Researcher: The target is the putative HTH-type transcriptional regulator YttP from Eubacteriaceae.

Target sequence: MYEKGVQTRNMIYQTAKQLFYDKGYEKTKIKEIADTAEVPIGLFTYYFKTKDKIVQHIYSEFFTQISLRITEATKDGLDNSILRHAILSWIYYEIIFSDANNRRFYYENLKKTSNYRIMNKTASQTYRRYVEDFNVVISDHDFQNLLYLDFGARREYFLNYFEKPLDDTTDDVIFLINGILPRLLGIDQNTITTMLYKGINTAKTIRYDDIHFLV

Starting minibinder: SSEKESLALLREAVEKLNYSGDDPDSRKRIVAILLYVFKNAKKRIKELADEIINMFEGGDEGDFDVVIKLR

Modeller: All the structures and binding changes here are computed predictions, not measurements.

Researcher: The first step is L7Y. Binder L7, in helix 1, rests against target T71 and E72. What is the predicted effect on binding?

Modeller: Negative, and strongly so. The tyrosine keeps both contacts, reaches target L68 and hydrogen-bonds to its backbone, while binder R11 loses its packing there. The bulky ring may crowd its neighbours.

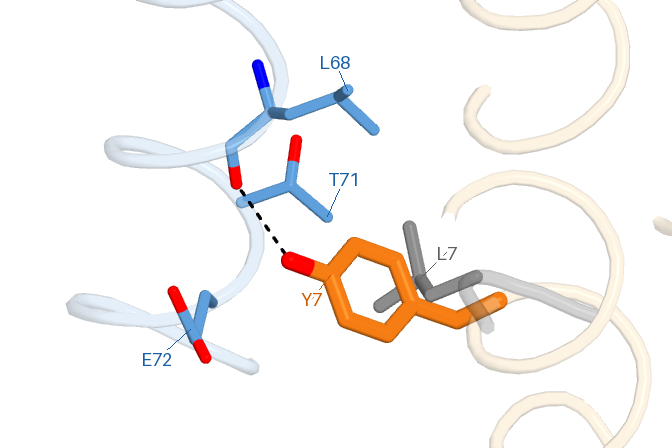
L7Y beside target L68, T71 and E72, with the old side chain gray, the new one orange and target residues blue. These views use one predicted model apiece and draw its polar contacts as dashes; only those that persist from model to model count as bonds in the text.

Researcher: With L7Q replacing that same leucine, would the binder be expected to hold on more firmly?

Modeller: No, less firmly. Glutamine touches target T71 but not E72. Binder R44 also shifts, trading its hydrogen bond to the backbone of target T71 for bonds to the backbone of L78 and D79. A polar amide probably covers this patch less well than leucine.

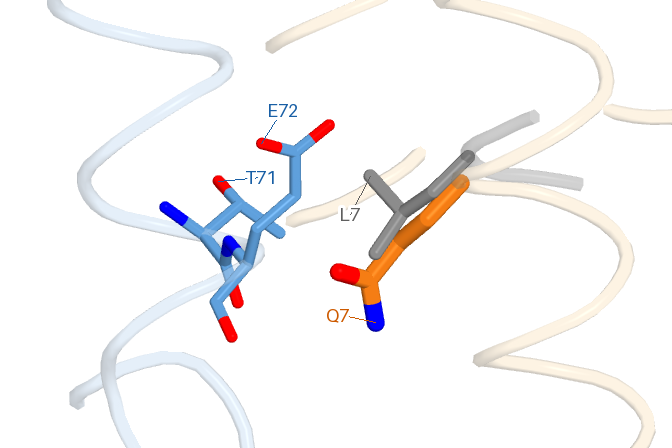
L7Q with target T71 and E72.

Researcher: Next come D50L and M55I, in helix 3. Binder D50 only grazes target Q125, while M55 lies against target S60, E61 and T64. Is this predicted to bind better than the parent sequence?

Modeller: No, it is modelled as a poorer binder. The leucine still just grazes Q125, and the isoleucine meets target S60, F63, T64 and T122. Binder E51 gains a salt bridge to target R84, but binder N18 loses its hydrogen bond to E61, and binder L48 leaves target L68. Either edit could be responsible.

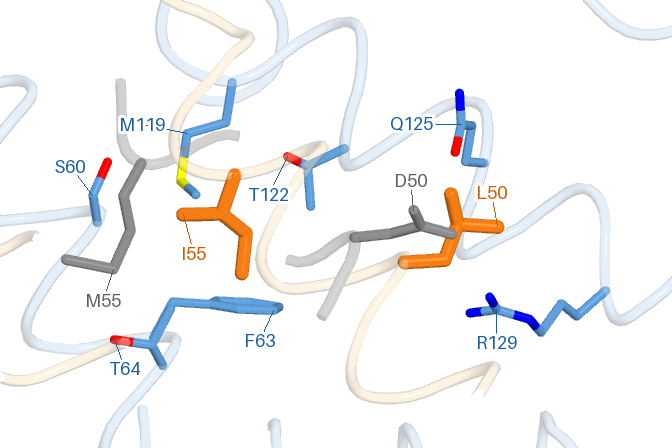
M55I and D50L with target S60, F63, T64, T122 and Q125.

Researcher: If we swap in D50H alone, where the aspartate brushes target Q125, does the predicted hold change?

Modeller: Yes, the modelled hold weakens. Histidine makes the same marginal contact, so the contacts do not explain it. Losing a negative charge near target R129 is one possible cause.

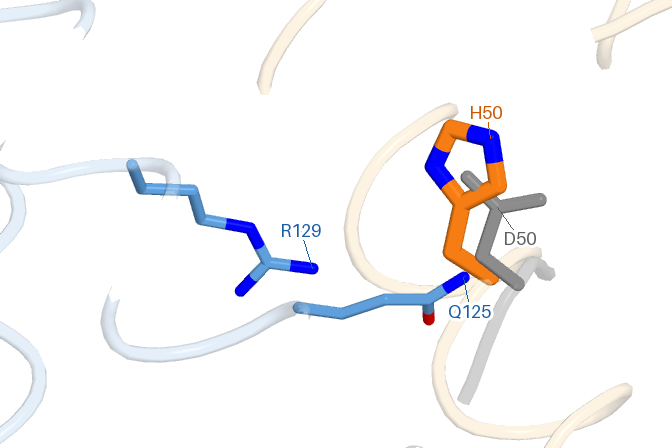
D50H with target Q125 and R129.

Researcher: Binder L10, in helix 1, scarcely reaches target L68. What is the computed effect of L10Y?

Modeller: Strongly negative. The binder cannot be placed reliably on the target, so there are no new contacts to read. Perhaps tyrosine is too large for the space, or disturbs the binder's own packing.

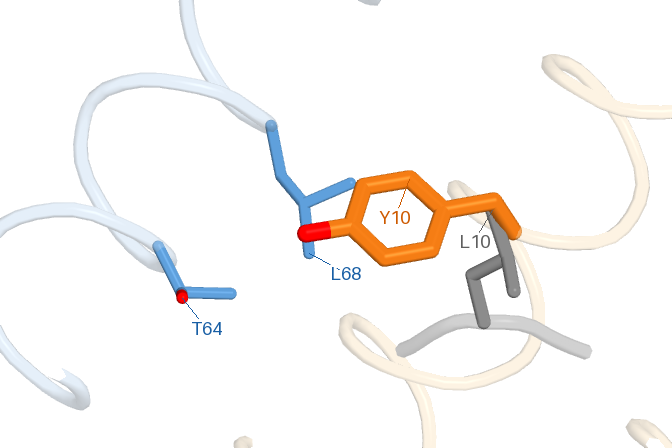
L10Y with target T64 and L68.

Researcher: Now L7F with R44D. Binder L7 sits on target T71 and E72. Binder R44, in helix 3, hydrogen-bonds to the backbone of target T71 and T74 and forms a salt bridge with D76. Would this pair grip more firmly?

Modeller: No, less firmly in the prediction. Phenylalanine keeps leucine's contacts and adds target L68, but the aspartate only skims target G77. It is short and cannot donate arginine's hydrogen bonds, a plausible cost, although this step does not separate the edits.

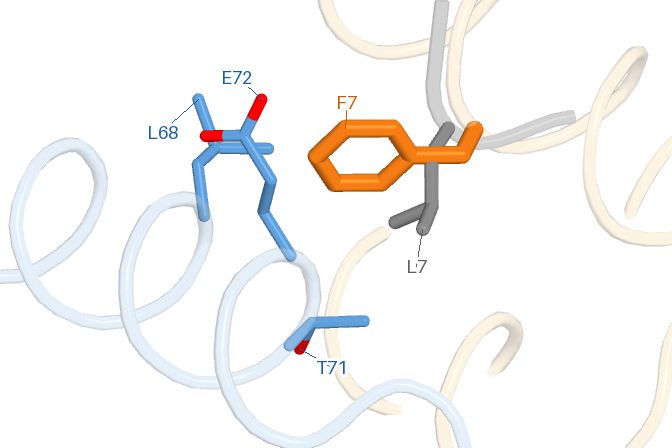
L7F with target L68, T71 and E72.

Researcher: Consider P24A with E51R. Binder P24, in helix 2, has no lasting target contact, while E51, in helix 3, leans on target F63 and hydrogen-bonds to S67. Is this version better than the parent sequence?

Modeller: No, it is predicted to be a far poorer binder. The alanine stays clear of the target, and the arginine keeps both contacts and adds a hydrogen bond to target T126. The contacts do not account for the drop. Reversing the charge near target R84 may be unfavourable, but P24A could also contribute.

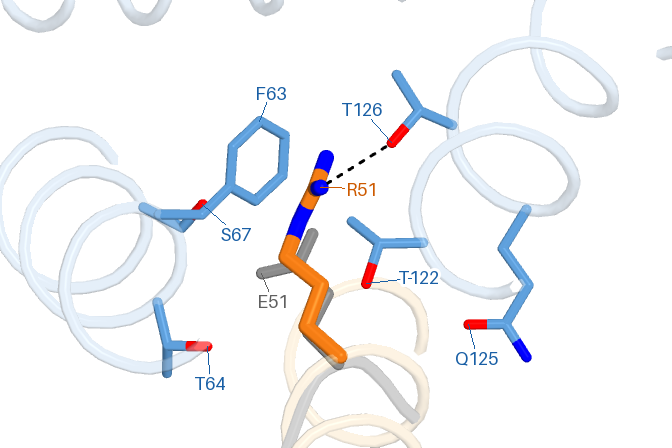
E51R with target F63, S67 and T126.

Researcher: Binder L48, in helix 3, nestles against target S67, L68 and T71, and binder D50 brushes target Q125. If we swap in L48N and D50P, does it hold on any differently?

Modeller: Yes, the predicted hold is much weaker, with no dependable placement. Asparagine puts a polar group into a hydrophobic contact, and proline tends to break a helix. Either might be enough.

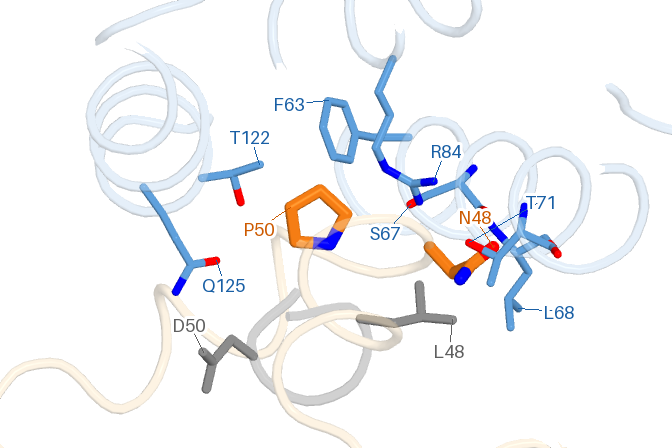
L48N and D50P laid onto the parent sequence's pose, with target S67, L68, T71 and Q125.

Researcher: Binder D22, in a loop, touches target Y47. What does D22V do to predicted binding?

Modeller: The effect is strongly negative. Valine finds no stable target contact, and the binder sits in a different pose. The loop may need a small polar residue to keep its shape or position.

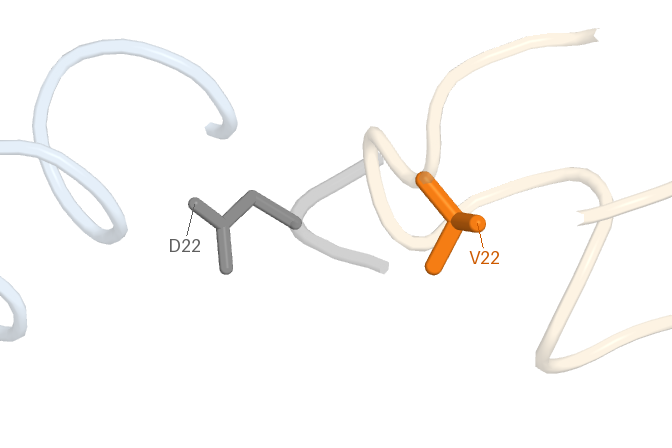
D22V, with the old binder laid onto the new pose and no target residue near enough to draw.

Researcher: Binder D23, in that loop, touches target V6, and binder M55 lies on target S60, E61 and T64. With D23M and M55T, would the hold be firmer?

Modeller: No, it is expected to be much less firm, and no trustworthy pose emerges. Threonine branches close to the backbone, as isoleucine does, which may suit this helix position poorly. Removing the loop's charge could matter too.

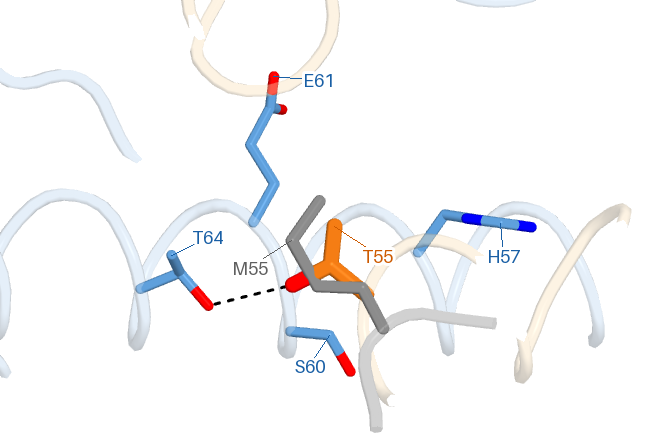
M55T with target H57, S60, E61 and T64.

Researcher: Binder F56, at the end of helix 3, rests on target H57. Is the F56Q version a better binder than the parent sequence?

Modeller: No, it is computed to be far poorer, and its position on the target is uncertain. The aromatic ring probably supplies packing, against the target or within the binder, that a flexible amide cannot replace.

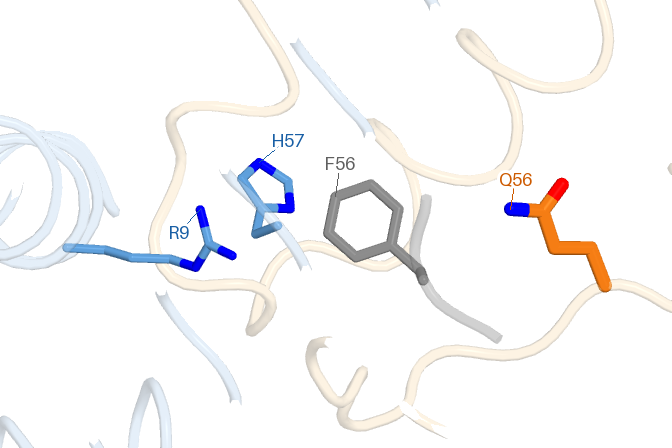
F56Q laid onto the parent sequence's pose, with target R9 and H57.

Researcher: If we swap in M55A alone, trimming the side chain that lies on target S60, E61 and T64, does the hold change?

Modeller: Yes, it is predicted to hold on better, and M55A enters the parent sequence. The alanine's backbone hydrogen-bonds to target S60, and the residue touches target F63. Binder Y19 gains contact with target Y13 and a hydrogen bond to E61, while binder E51 pairs with target R84. Binder N18 loses its hydrogen bond to E61, and binder E47 its salt bridge to target R129. A small, helix-friendly residue may let helix 3 settle more comfortably than methionine or the branched replacements do.

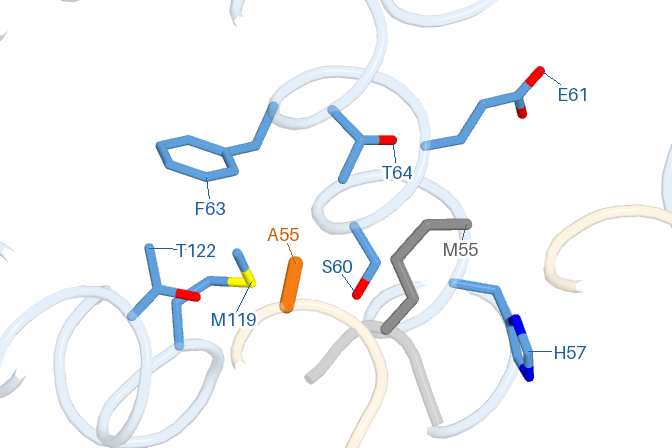
M55A with target S60, E61, F63 and T64.

Researcher: Next are G59V and D60Y, in the loop after helix 3, where neither old residue has a consistent target contact. What is the predicted effect?

Modeller: Positive, and both edits are carried forward. Binder V59 lies against target Q56 and H57, and its backbone hydrogen-bonds to target R9. Binder Y60 rests on R9 and hydrogen-bonds to it as well. Binder E57 and G58 add backbone hydrogen bonds to target Q56 and K53 respectively, though some contacts go, including binder R11's bond to target Q65. The loop seems to become an extra binding surface, but the credit cannot be divided between the edits.

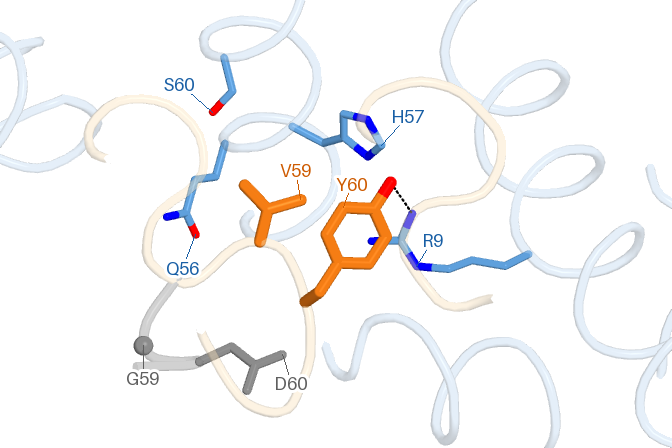
G59V and D60Y with target R9, Q56, H57 and S60, the old binder laid onto the new pose.

Researcher: Binder D23 still touches target V6. With D23E, would the binder hold more firmly?

Modeller: No, about as firmly in the prediction, so the parent sequence stays. Glutamate has no settled target contact, while binder R11 regains its bond to target Q65. The V6 contact appears dispensable, at least when the charge is kept.

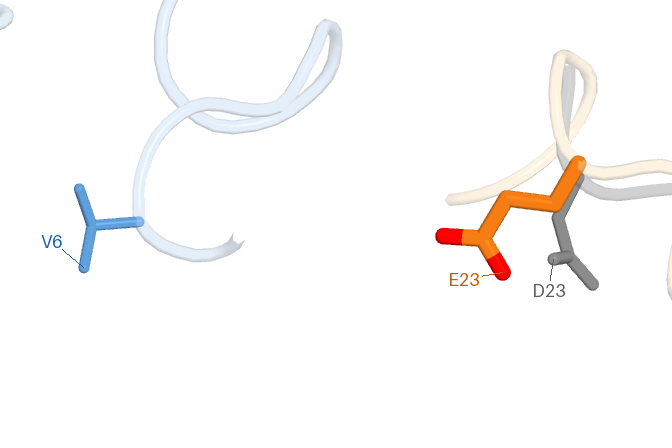
D23E with target V6.

Researcher: Binder D22 now lies against target R9. Is the D22N version better than the parent sequence?

Modeller: No, they are predicted to be on par, and the edit is not kept. Asparagine touches target V6 and R9, and binder K42 gains a salt bridge to target D76. Set beside valine, this suggests that shape and polarity matter more than charge here, although the parent sequence differs between those steps.

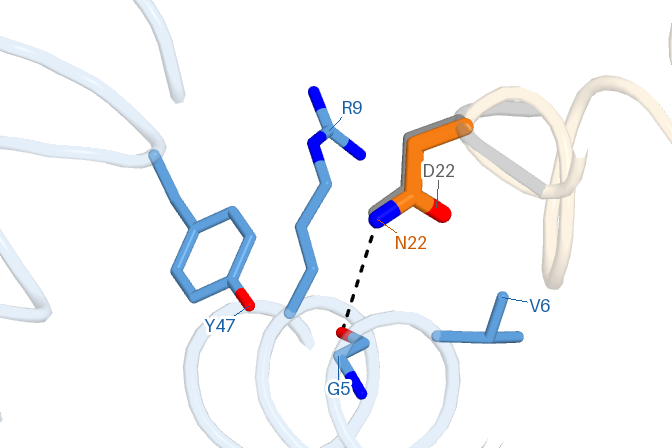
D22N with target G5, V6, R9 and Y47.

Researcher: Binder F56 now sits against target S60 and T64. If we swap F56Q into this parent sequence, does it hold on any differently?

Modeller: Yes, it loses much of its predicted hold, again without a reliable pose. The added loop contacts apparently cannot make up for the missing ring.

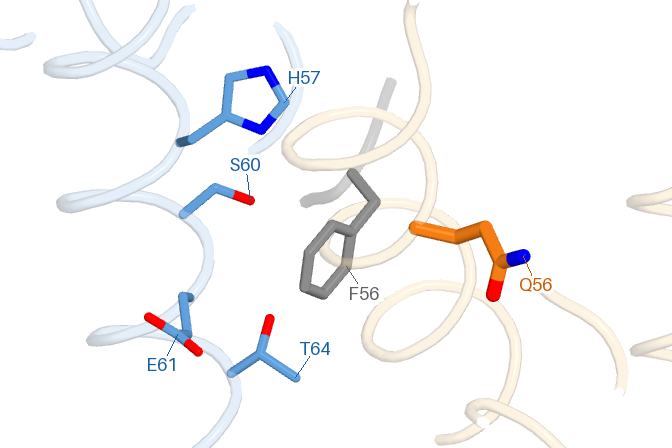
F56Q with target H57, S60, E61 and T64.

Researcher: Take L7S with Y60N. Binder L7 covers target T71 and E72, and binder Y60 both rests on and hydrogen-bonds to target R9. What is the computed effect?

Modeller: Strongly negative. Serine hardly reaches E72, and asparagine makes no lasting contact. Binder E57 loses its backbone bond to target Q56, although binder N18 and D22 gain interactions with R9. Shrinking both side chains probably removes useful packing at separate sites, with each edit's share unknown.

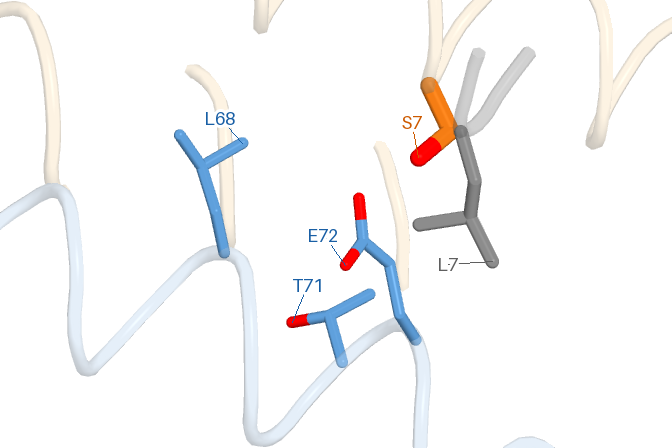
L7S with target L68, T71 and E72.

Researcher: Which design is best overall?

Modeller: The one carrying M55A, G59V and D60Y. Its predicted binding is far better than the start's, and its interface is modelled with confidence.

Final sequence: SSEKESLALLREAVEKLNYSGDDPDSRKRIVAILLYVFKNAKKRIKELADEIINAFEGVYEGDFDVVIKLR

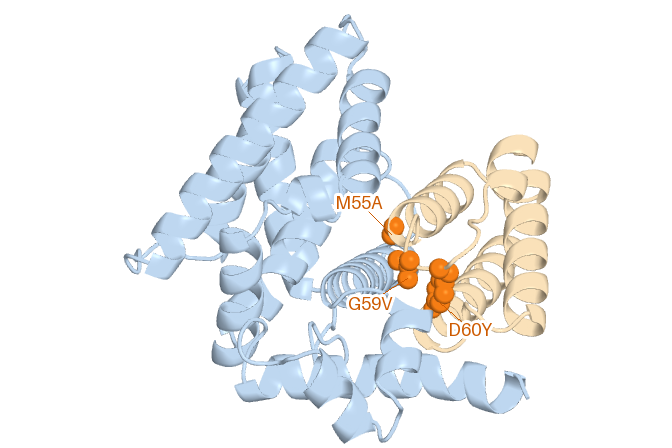
The final complex, with the target pale blue, the binder pale orange and the side chains changed by M55A, G59V and D60Y as orange spheres.

Researcher: What does this target want from a binder?

Modeller: The predictions favor medium-sized hydrophobic side chains along the target helix from S67 to E72, supplied by binder L7 and L48, with leucine also kept at binder position 10. Near target S60, F63 and T64, they favor a small alanine at binder position 55 beside a phenylalanine at 56. In the following loop, valine at 59 and tyrosine at 60 are favored as a pair, engaging target R9, Q56 and H57.

Charged residues surround that packing. Binder R44 bonds to the target backbone, binder E51 pairs with target R84, and binder D50 pairs with target R129 in the final design, though the evidence for positions 44, 48 and 51 comes from paired edits. Binder position 22 accepts aspartate or asparagine, and 23 accepts aspartate or glutamate.

In the binder, the predictions disfavor tyrosine at 7 or 10, glutamine at 7 or 56, valine at 22 and histidine at 50. Less certainly, they argue against charge reversal at 44 or 51, asparagine at 48, proline within helix 3, and isoleucine or threonine at 55.